The target is an Imm33-like domain-containing protein from Pseudomonadota. The binding site is a set of strands bearing aliphatic and aromatic side chains, bordered by loops, one of them rich in aspartate.

Target sequence: MTDDPVAMRERQEAVCARYGLRAAEPEDMVAVAMSTLGKAPVYGTRVMLSEGRNVSWFFHCGEYSDADDFYQPLHVAHLSTFLPLVLPYLMLPAGARFIIDDTGYEDIWMDLPDNEASA

Starting design, an 83-residue minibinder: MTREEAIAEIERIIDENPNLSPAEKENAKALVREGEIDPPAMVKRIKKKGLKSSFEWLSLILSLIGKAIMLLQKDKIERRRNR

The predicted pose of the binder on its target:
């Protein structure tokens, strides 16, 4: 659990700054493959939202499955309990992807579709 | 069934679900319209599963969006893993 949102925000902004990215607030709800929790590595993808959407983050661990119930909606407030490892990366803007694990491995990149749609 | 016909059918099914709030209905419709999903396949799965709650609807929609994401990005993710 994180009790100090200022400290976590500073970490989140530092991650964005490391890659020259402007921090973007996460939505209140994310998609998490709950059945995969505890496995490694952890994958994150933040998709571009159209107006009216409120889920951009997709997280899973280990092996992906195309099951119809692979991802579940999870309120972002619960990430500290279920998948705290992703918390520093939540402010990465749409298009961000990462692979991380609990040994310190970290690979972050922007998956932009066609051009330099720079923020 | 065309993409447009499938989207209309999914939106009708969402609107008729008494277990979804107005905000949940709008969220589900938005995800369907802009997701990289196959709406005809989604119609078939919704009817087969008989989904009743917002959790079940969102789980299915999010899972189909995730599948589209993974199909488009598989090679990039594998290249990264082979660091």
């Amino acid at each position: 659990m994180t009790d100090d949102p200022v400290a976590m925000r500073e970490r989140q902004e530092a991650v964005c700054a490391r890659y020259g990215l402007r921090a973007a607030e996460p939505e209140d709800m994310v998609a998490v493959a709950m059945s995969t929790l505890g496995k490694a590595p952890v994958y994150g993808t933040r998709v571009m939202l159209s107006e009216g959407r409120n889920v951009s983050w997709f997280f899973h661990c280990g092996e992906y499955s195309d099951a119809d119930d692979f991802y579940q909606p999870l309120h972002v407030a619960h990430l500290s309990t279920f998948l705290p490892l992703v918390l520093p990366y939540l402010m990465l803007p749409a298009g961000a992807r990462f692979i991380i694990d609990d040994t310190g491995y970290e690979d972050i990149w922007m998956d932009l579709p066609d051009n330099e749609a720079s923020a | 069934m065309t993409r447009e016909e499938a989207i209309a059918e999914i939106e009708r099914i969402i609107d008729e679900n008494p277990n979804l709030s107005p905000a949940e209905k709008e969220n589900a419709k938005a995800l369907v319209r802009e997701g990289e999903i196959d709406p005809p396949a989604m119609v078939k799965r919704i009817k087969k599963k008989g989904l009743k709650s917002s959790f079940e609807w969102l789980s299915l929609i999010l899972s189909l969006i995730g599948k589209a994401i993974m199909l488009l990005q598989k090679d990039k993710i594998e290249r990264r893993r082979n660091r």

Binder helix 4 supplies most of the starting interface, lying across the target's strands and hydrogen bonding to the backbone of the acidic loop around target D68. Helices 2 and 3 add a few contacts. All structures here are computer models, and all outcomes are predictions drawn from them rather than measurements.

## Trial 1: S59T and M70E

The double substitution S59T and M70E, both in helix 4, outperforms the starting design in silico. Binder S59 hydrogen bonds to the backbone of target Y71, whereas threonine, with its extra methyl group, rests against target D69. At binder position 70, glutamate keeps methionine's contact with target Y64 but loses H60. Elsewhere, binder K49 meets target D68 and binder I77 leaves target Y43. This mixed exchange does not show which substitution helps. Both are carried forward.

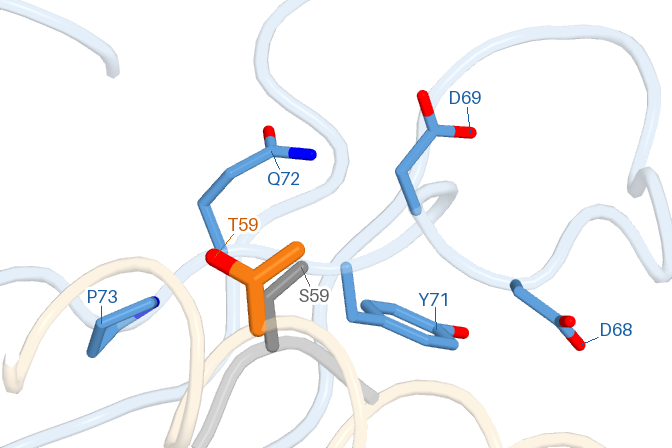
S59T near target D69 and Y71, with the old side chain in gray, the new one in orange and target residues in blue. Each close-up shows one of several predicted models, with close polar atoms joined by dashes; some don't hold up in repeat predictions, and the text doesn't count them.

## Trial 2: L58I

L58I, in helix 4, ranks lower than the best design so far. Leucine touches target M29 and P73, while isoleucine reaches only P73. Moving the branch closer to the backbone probably leaves too little bulk at the tip to span both. L58 stays.

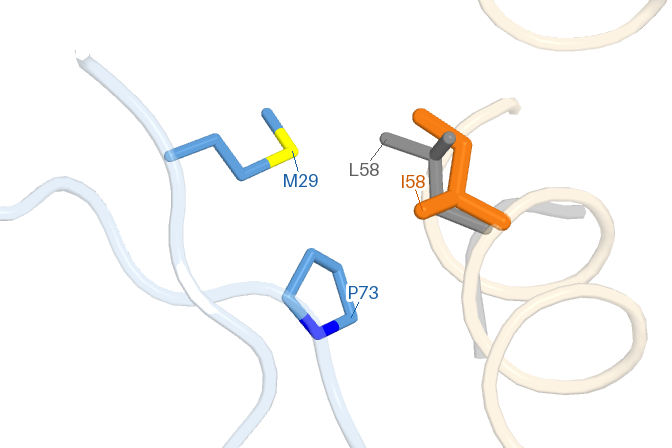
L58I beside target M29 and P73.

## Trial 3: E34L and I65Y

Together, E34L in helix 2 and I65Y in helix 4 are predicted to be deleterious. In the best design so far, E34 lies against target L49 and forms a salt bridge with target R53, while binder I65 contacts target F58. The variant cannot be placed reliably on the target, so its contacts are unknown. Leucine cannot form the salt bridge and tyrosine may crowd target F58, but neither effect is isolated. The pair is discarded.

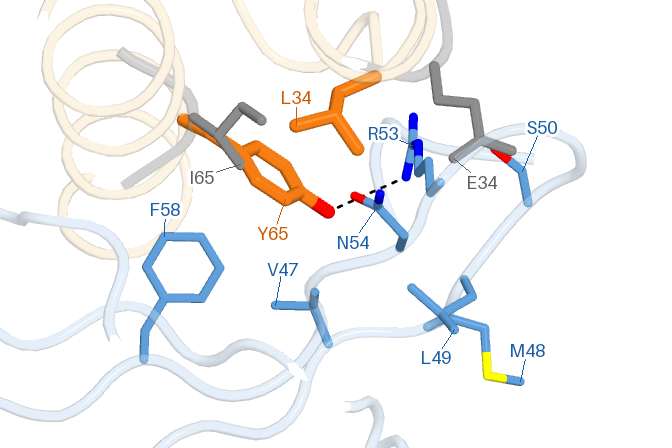
E34L and I65Y with target L49, R53 and F58.

## Trial 4: E34D and R45D

The variant carrying E34D and R45D underperforms in silico and is not kept. The original binder residues each form a salt bridge, E34 with target R53 and R45, in helix 3, with target D68. The variant's binding mode is uncertain. Plausibly, the shorter D34 reaches its partner less easily, or D45 is repelled by the acidic loop.

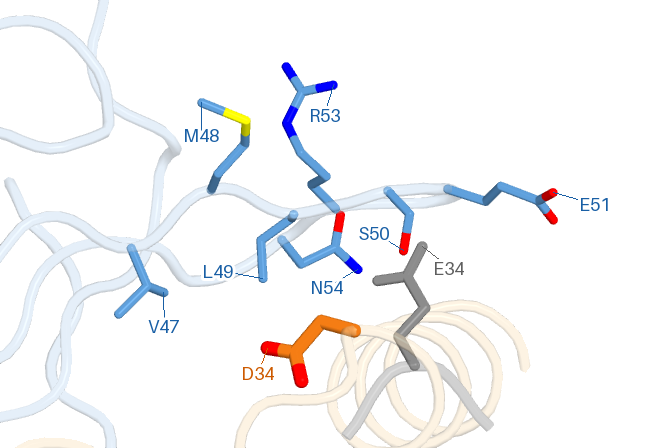
E34D near target L49, S50 and R53.

## Trial 5: R81Y

R81Y, in the loop after helix 4, is predicted to be beneficial. Arginine only grazes target Y43. Tyrosine settles against target P41, I99 and Y105 and hydrogen bonds to D101, suggesting that a ring with a polar tip suits this hydrophobic patch and its acidic edge. Binder I77 also regains target Y43, and binder R80 adds a backbone hydrogen bond to target Y105. The variant becomes the best design so far.

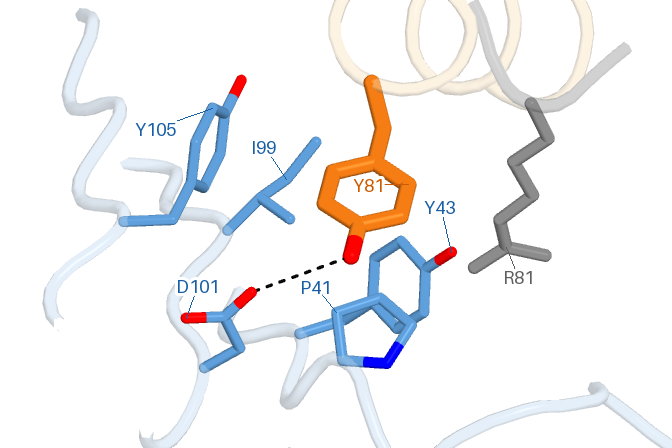
R81Y among target P41, I99, D101 and Y105, with the old binder superimposed on the new pose.

## Trial 6: F55L

With F55L in helix 4, the design ranks far lower. The phenylalanine ring covers target Q72 and P73, but leucine retains only P73. Hydrophobicity alone seems insufficient here, and a broad, flat side chain may be needed to cover both residues. F55 is retained.

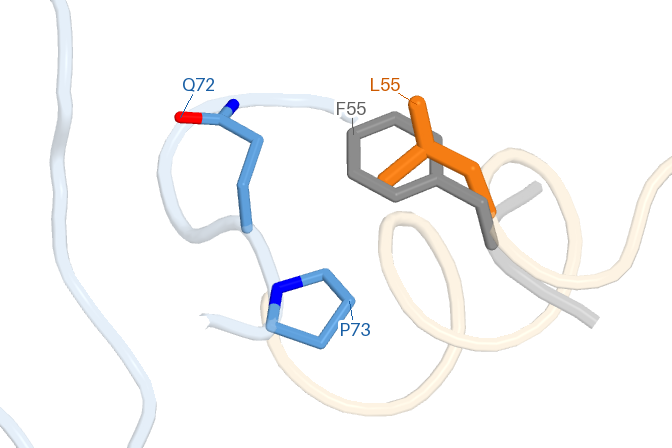
F55L beside target Q72 and P73.

## Trial 7: F55K

F55K underperforms the best design so far in silico and is set aside. Like leucine, lysine contacts target P73 and loses Q72, consistent with a preference for a ring. The contacts do not explain why the penalty is smaller than for leucine.

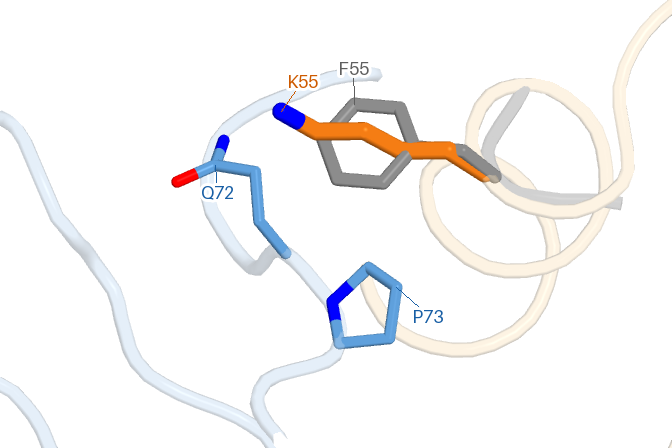
F55K beside target Q72 and P73.

## Trial 8: L62M

The helix 4 substitution L62M is predicted to be strongly deleterious. Leucine sits among target A31, V55, F58 and P73, a hydrophobic cluster. Methionine keeps most of these neighbors but exchanges target F58 for M29. The branched leucine probably fills this space better than a flexible, linear chain, and it remains in place.

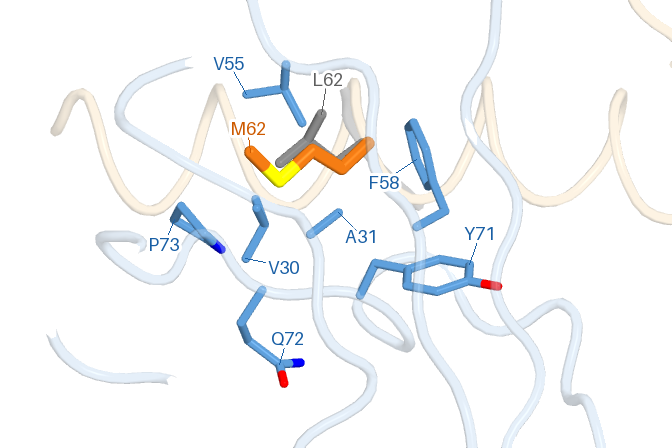
L62M among target A31, V55, F58 and P73.

## Trial 9: L31E and L62K

Combining L31E in helix 2 with L62K gives a design that ranks far lower. Binder L31 only brushes target L49 and R53, whereas binder L62 occupies the hydrophobic cluster. No dependable model of the new complex emerges. Burying a lysine charge in that cluster is a likely cost, although L31E may contribute. Neither is kept.

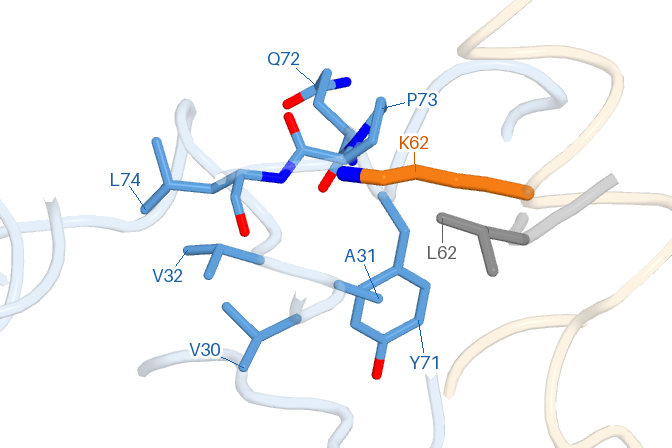
L62K near target A31, Y71 and P73, with the variant superimposed on the earlier design's pose.

## Trial 10: T59I and S63I

T59I with S63I, both in helix 4, underperforms in silico by a wide margin. Binder T59 contacts target D69, and binder S63 hydrogen bonds to the backbone of target D68, F70 and Y71. The variant's placement is too uncertain to assign contacts. Isoleucine adds bulk and lacks a hydroxyl, so it probably fits this polar loop poorly, but the two effects cannot be separated. T59 and S63 stay.

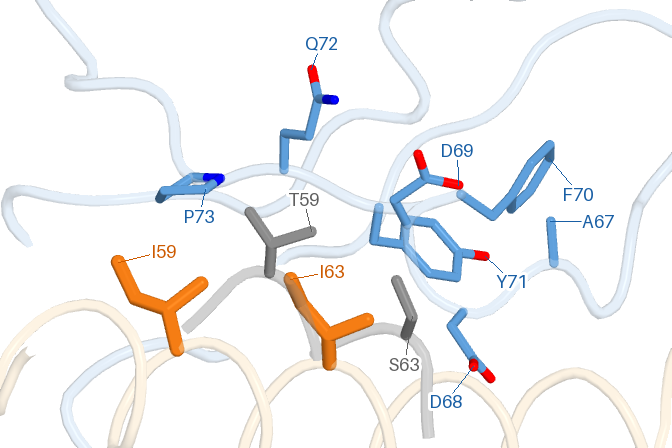
T59I and S63I near target D68, D69, F70 and Y71.

## Trial 11: K67N

K67N, in helix 4, ranks lower and is dropped. The backbone hydrogen bond to target Y64 survives, but the shorter, neutral asparagine loses lysine's contact with target D66. Binder Q73 also parts from target R97 and D111. These losses may outweigh the gains, which include backbone hydrogen bonds from binder G66 and I69 to target Y64 and R97, respectively.

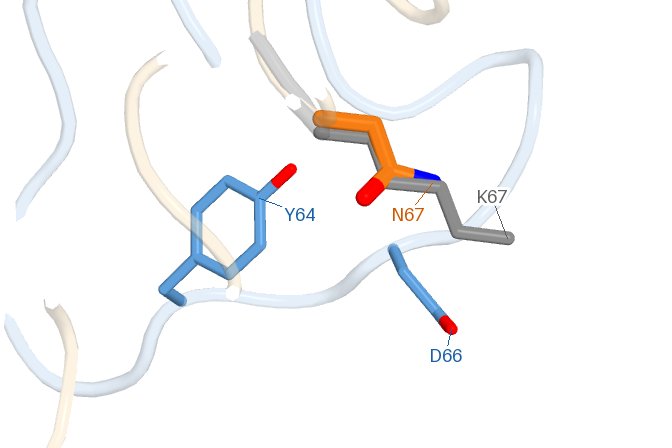
K67N beside target Y64 and D66.

## Trial 12: E36F

E36F, in the loop after helix 2, greatly outperforms the best design so far in silico. Glutamate makes no consistent contact with the target, whereas phenylalanine lies against target L49. Covering this hydrophobic loop residue plausibly extends the interface, and removing a negative charge near an acidic target may also help. F36 is carried forward.

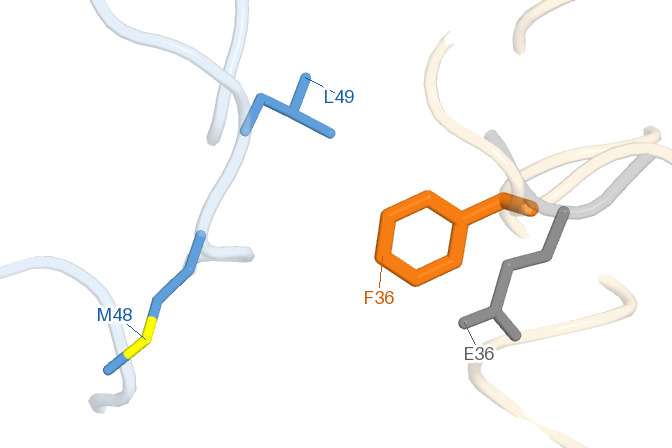
E36F beside target M48 and L49.

## Trial 13: Y81V and R83Y

The C-terminal pair Y81V and R83Y is predicted to be strongly deleterious. Binder Y81 rests on target P41, I99 and Y105, and binder R83 also touches Y105. Neither replacement holds a steady contact, and binder E34 loses its packing against target S50. Valine is probably too short to reach the patch, though the loss of R83 may matter too. Both substitutions are rejected.

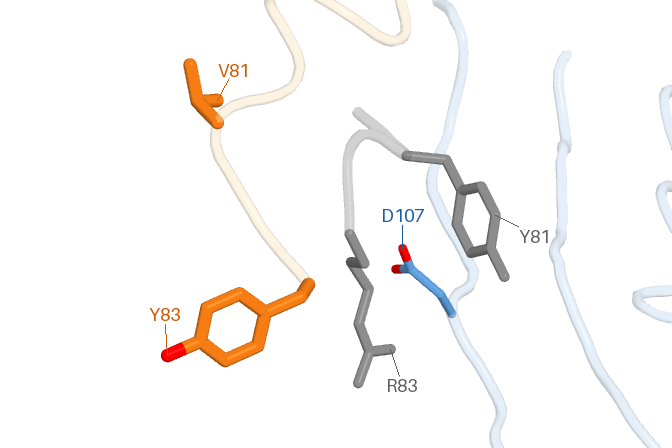
Y81V and R83Y with target D107, the old binder superimposed on the new pose.

## Trial 14: R45V and E70V

R45V together with E70V ranks higher. V45 gives up the salt bridge to target D68 and scarcely reaches that residue, while V70 keeps glutamate's contact with target Y64. Binder L71 joins in against target Y64, binder S63 gains target D69, and binder I69 makes a backbone hydrogen bond to target R97. Binder K67 loses target D66, and binder Q73 loses a hydrogen bond to target R97.

An uncharged residue at position 70 may suit the tyrosine ring and nearby aspartates better, but neither substitution is tested alone. Both enter the best design so far.

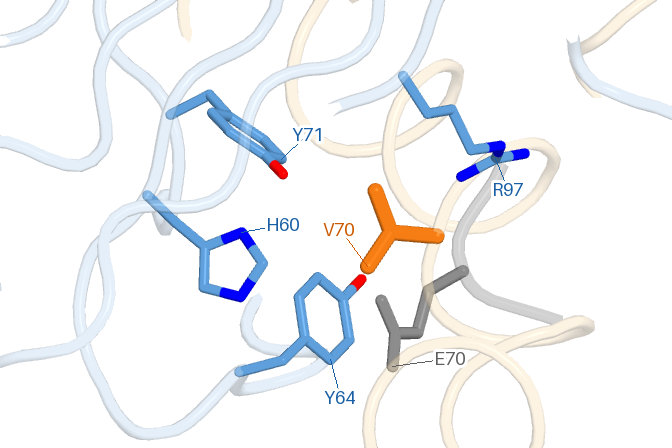
E70V near target H60, Y64, Y71 and R97.

## Trial 15: F55Y

F55Y is predicted to be neutral. Tyrosine covers target Q72 and P73 just as phenylalanine does, supporting the inference that the ring is what counts. The hydroxyl brings no apparent advantage, and F55 is retained.

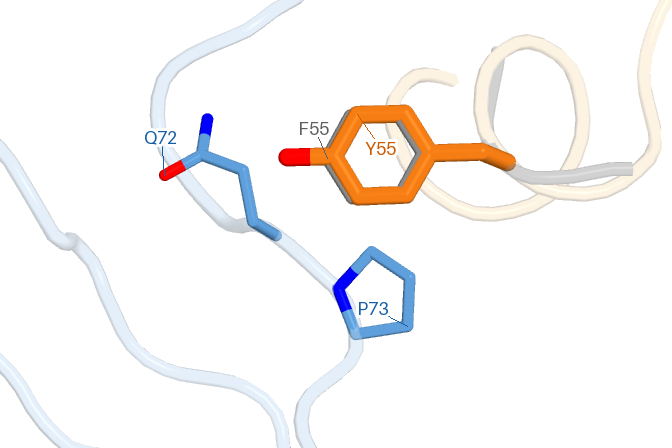
F55Y beside target Q72 and P73.

## Trial 16: T59L

The T59L variant ranks far lower. Threonine sits against target D69, whereas leucine meets target Q72, which binder F55 no longer contacts. Binder E34 also loses its salt bridge to target R53. New contacts from binder K67 to target Y64 and D66, and from binder V70 to target H60, do not compensate. The larger leucine may compete with F55 for space and shift the binder. T59 stays.

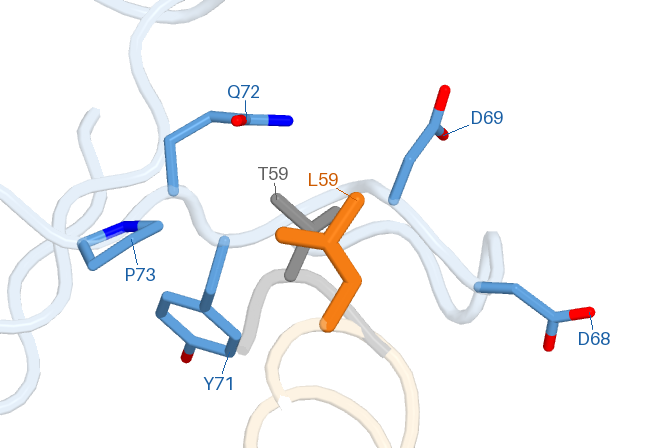
T59L near target D69, Y71 and Q72.

## Trial 17: L58V and Y81E

L58V combined with Y81E markedly underperforms in silico and is not adopted. Valine, like isoleucine before it, keeps target P73 but misses M29. Glutamate only skims target I99, giving up tyrosine's packing and its hydrogen bond to target D101, which may now repel it. Binder A30, E34 and F36 also lose packing against target R53, S50 and L49, respectively. Either substitution could contribute to the drop.

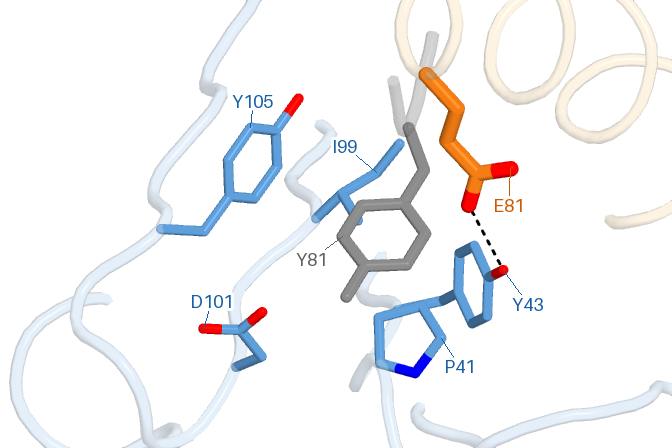
Y81E near target P41, I99, D101 and Y105.

## The overall best design

The design from trial 14 is the best of the series and ranks far higher than the start. It carries E36F, R45V, S59T, M70V and R81Y, and its interface is predicted with confidence.

Final sequence: MTREEAIAEIERIIDENPNLSPAEKENAKALVREGFIDPPAMVKVIKKKGLKSSFEWLTLILSLIGKAIVLLQKDKIERRYNR

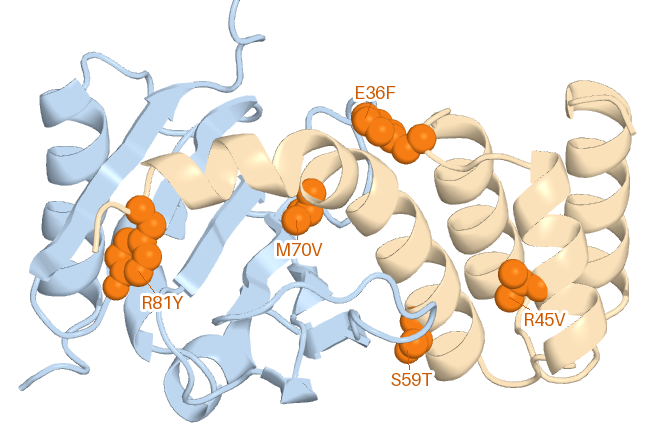
The final complex, with the target in pale blue, the binder in pale orange and side chains that differ from the start as orange spheres.

The predictions favor a binder whose helix 4 fits the target's strands closely. That means an aromatic ring at position 55 over target Q72 and P73, leucine at 58 spanning target M29 and P73, and leucine at 62 among target A31, V55, F58 and P73. Beside the acidic loop, they favor small hydroxyl-bearing residues, threonine at 59 and serine at 63, along with lysine over asparagine at 67. Valines at 45 and 70 are supported only as a pair, and the case for keeping binder E34 and I65 rests on double substitutions.

Outside this helix, the predictions favor aromatic loop residues, with phenylalanine at 36 against target L49 and tyrosine at 81 against target P41, I99, D101 and Y105. They disfavor losing the ring at 55 or 81, adding aliphatic bulk at 59 or 63, and placing a charge at 62, though some of this evidence also comes from pairs. Even conservative replacements of the leucines at 58 and 62 are predicted to be deleterious.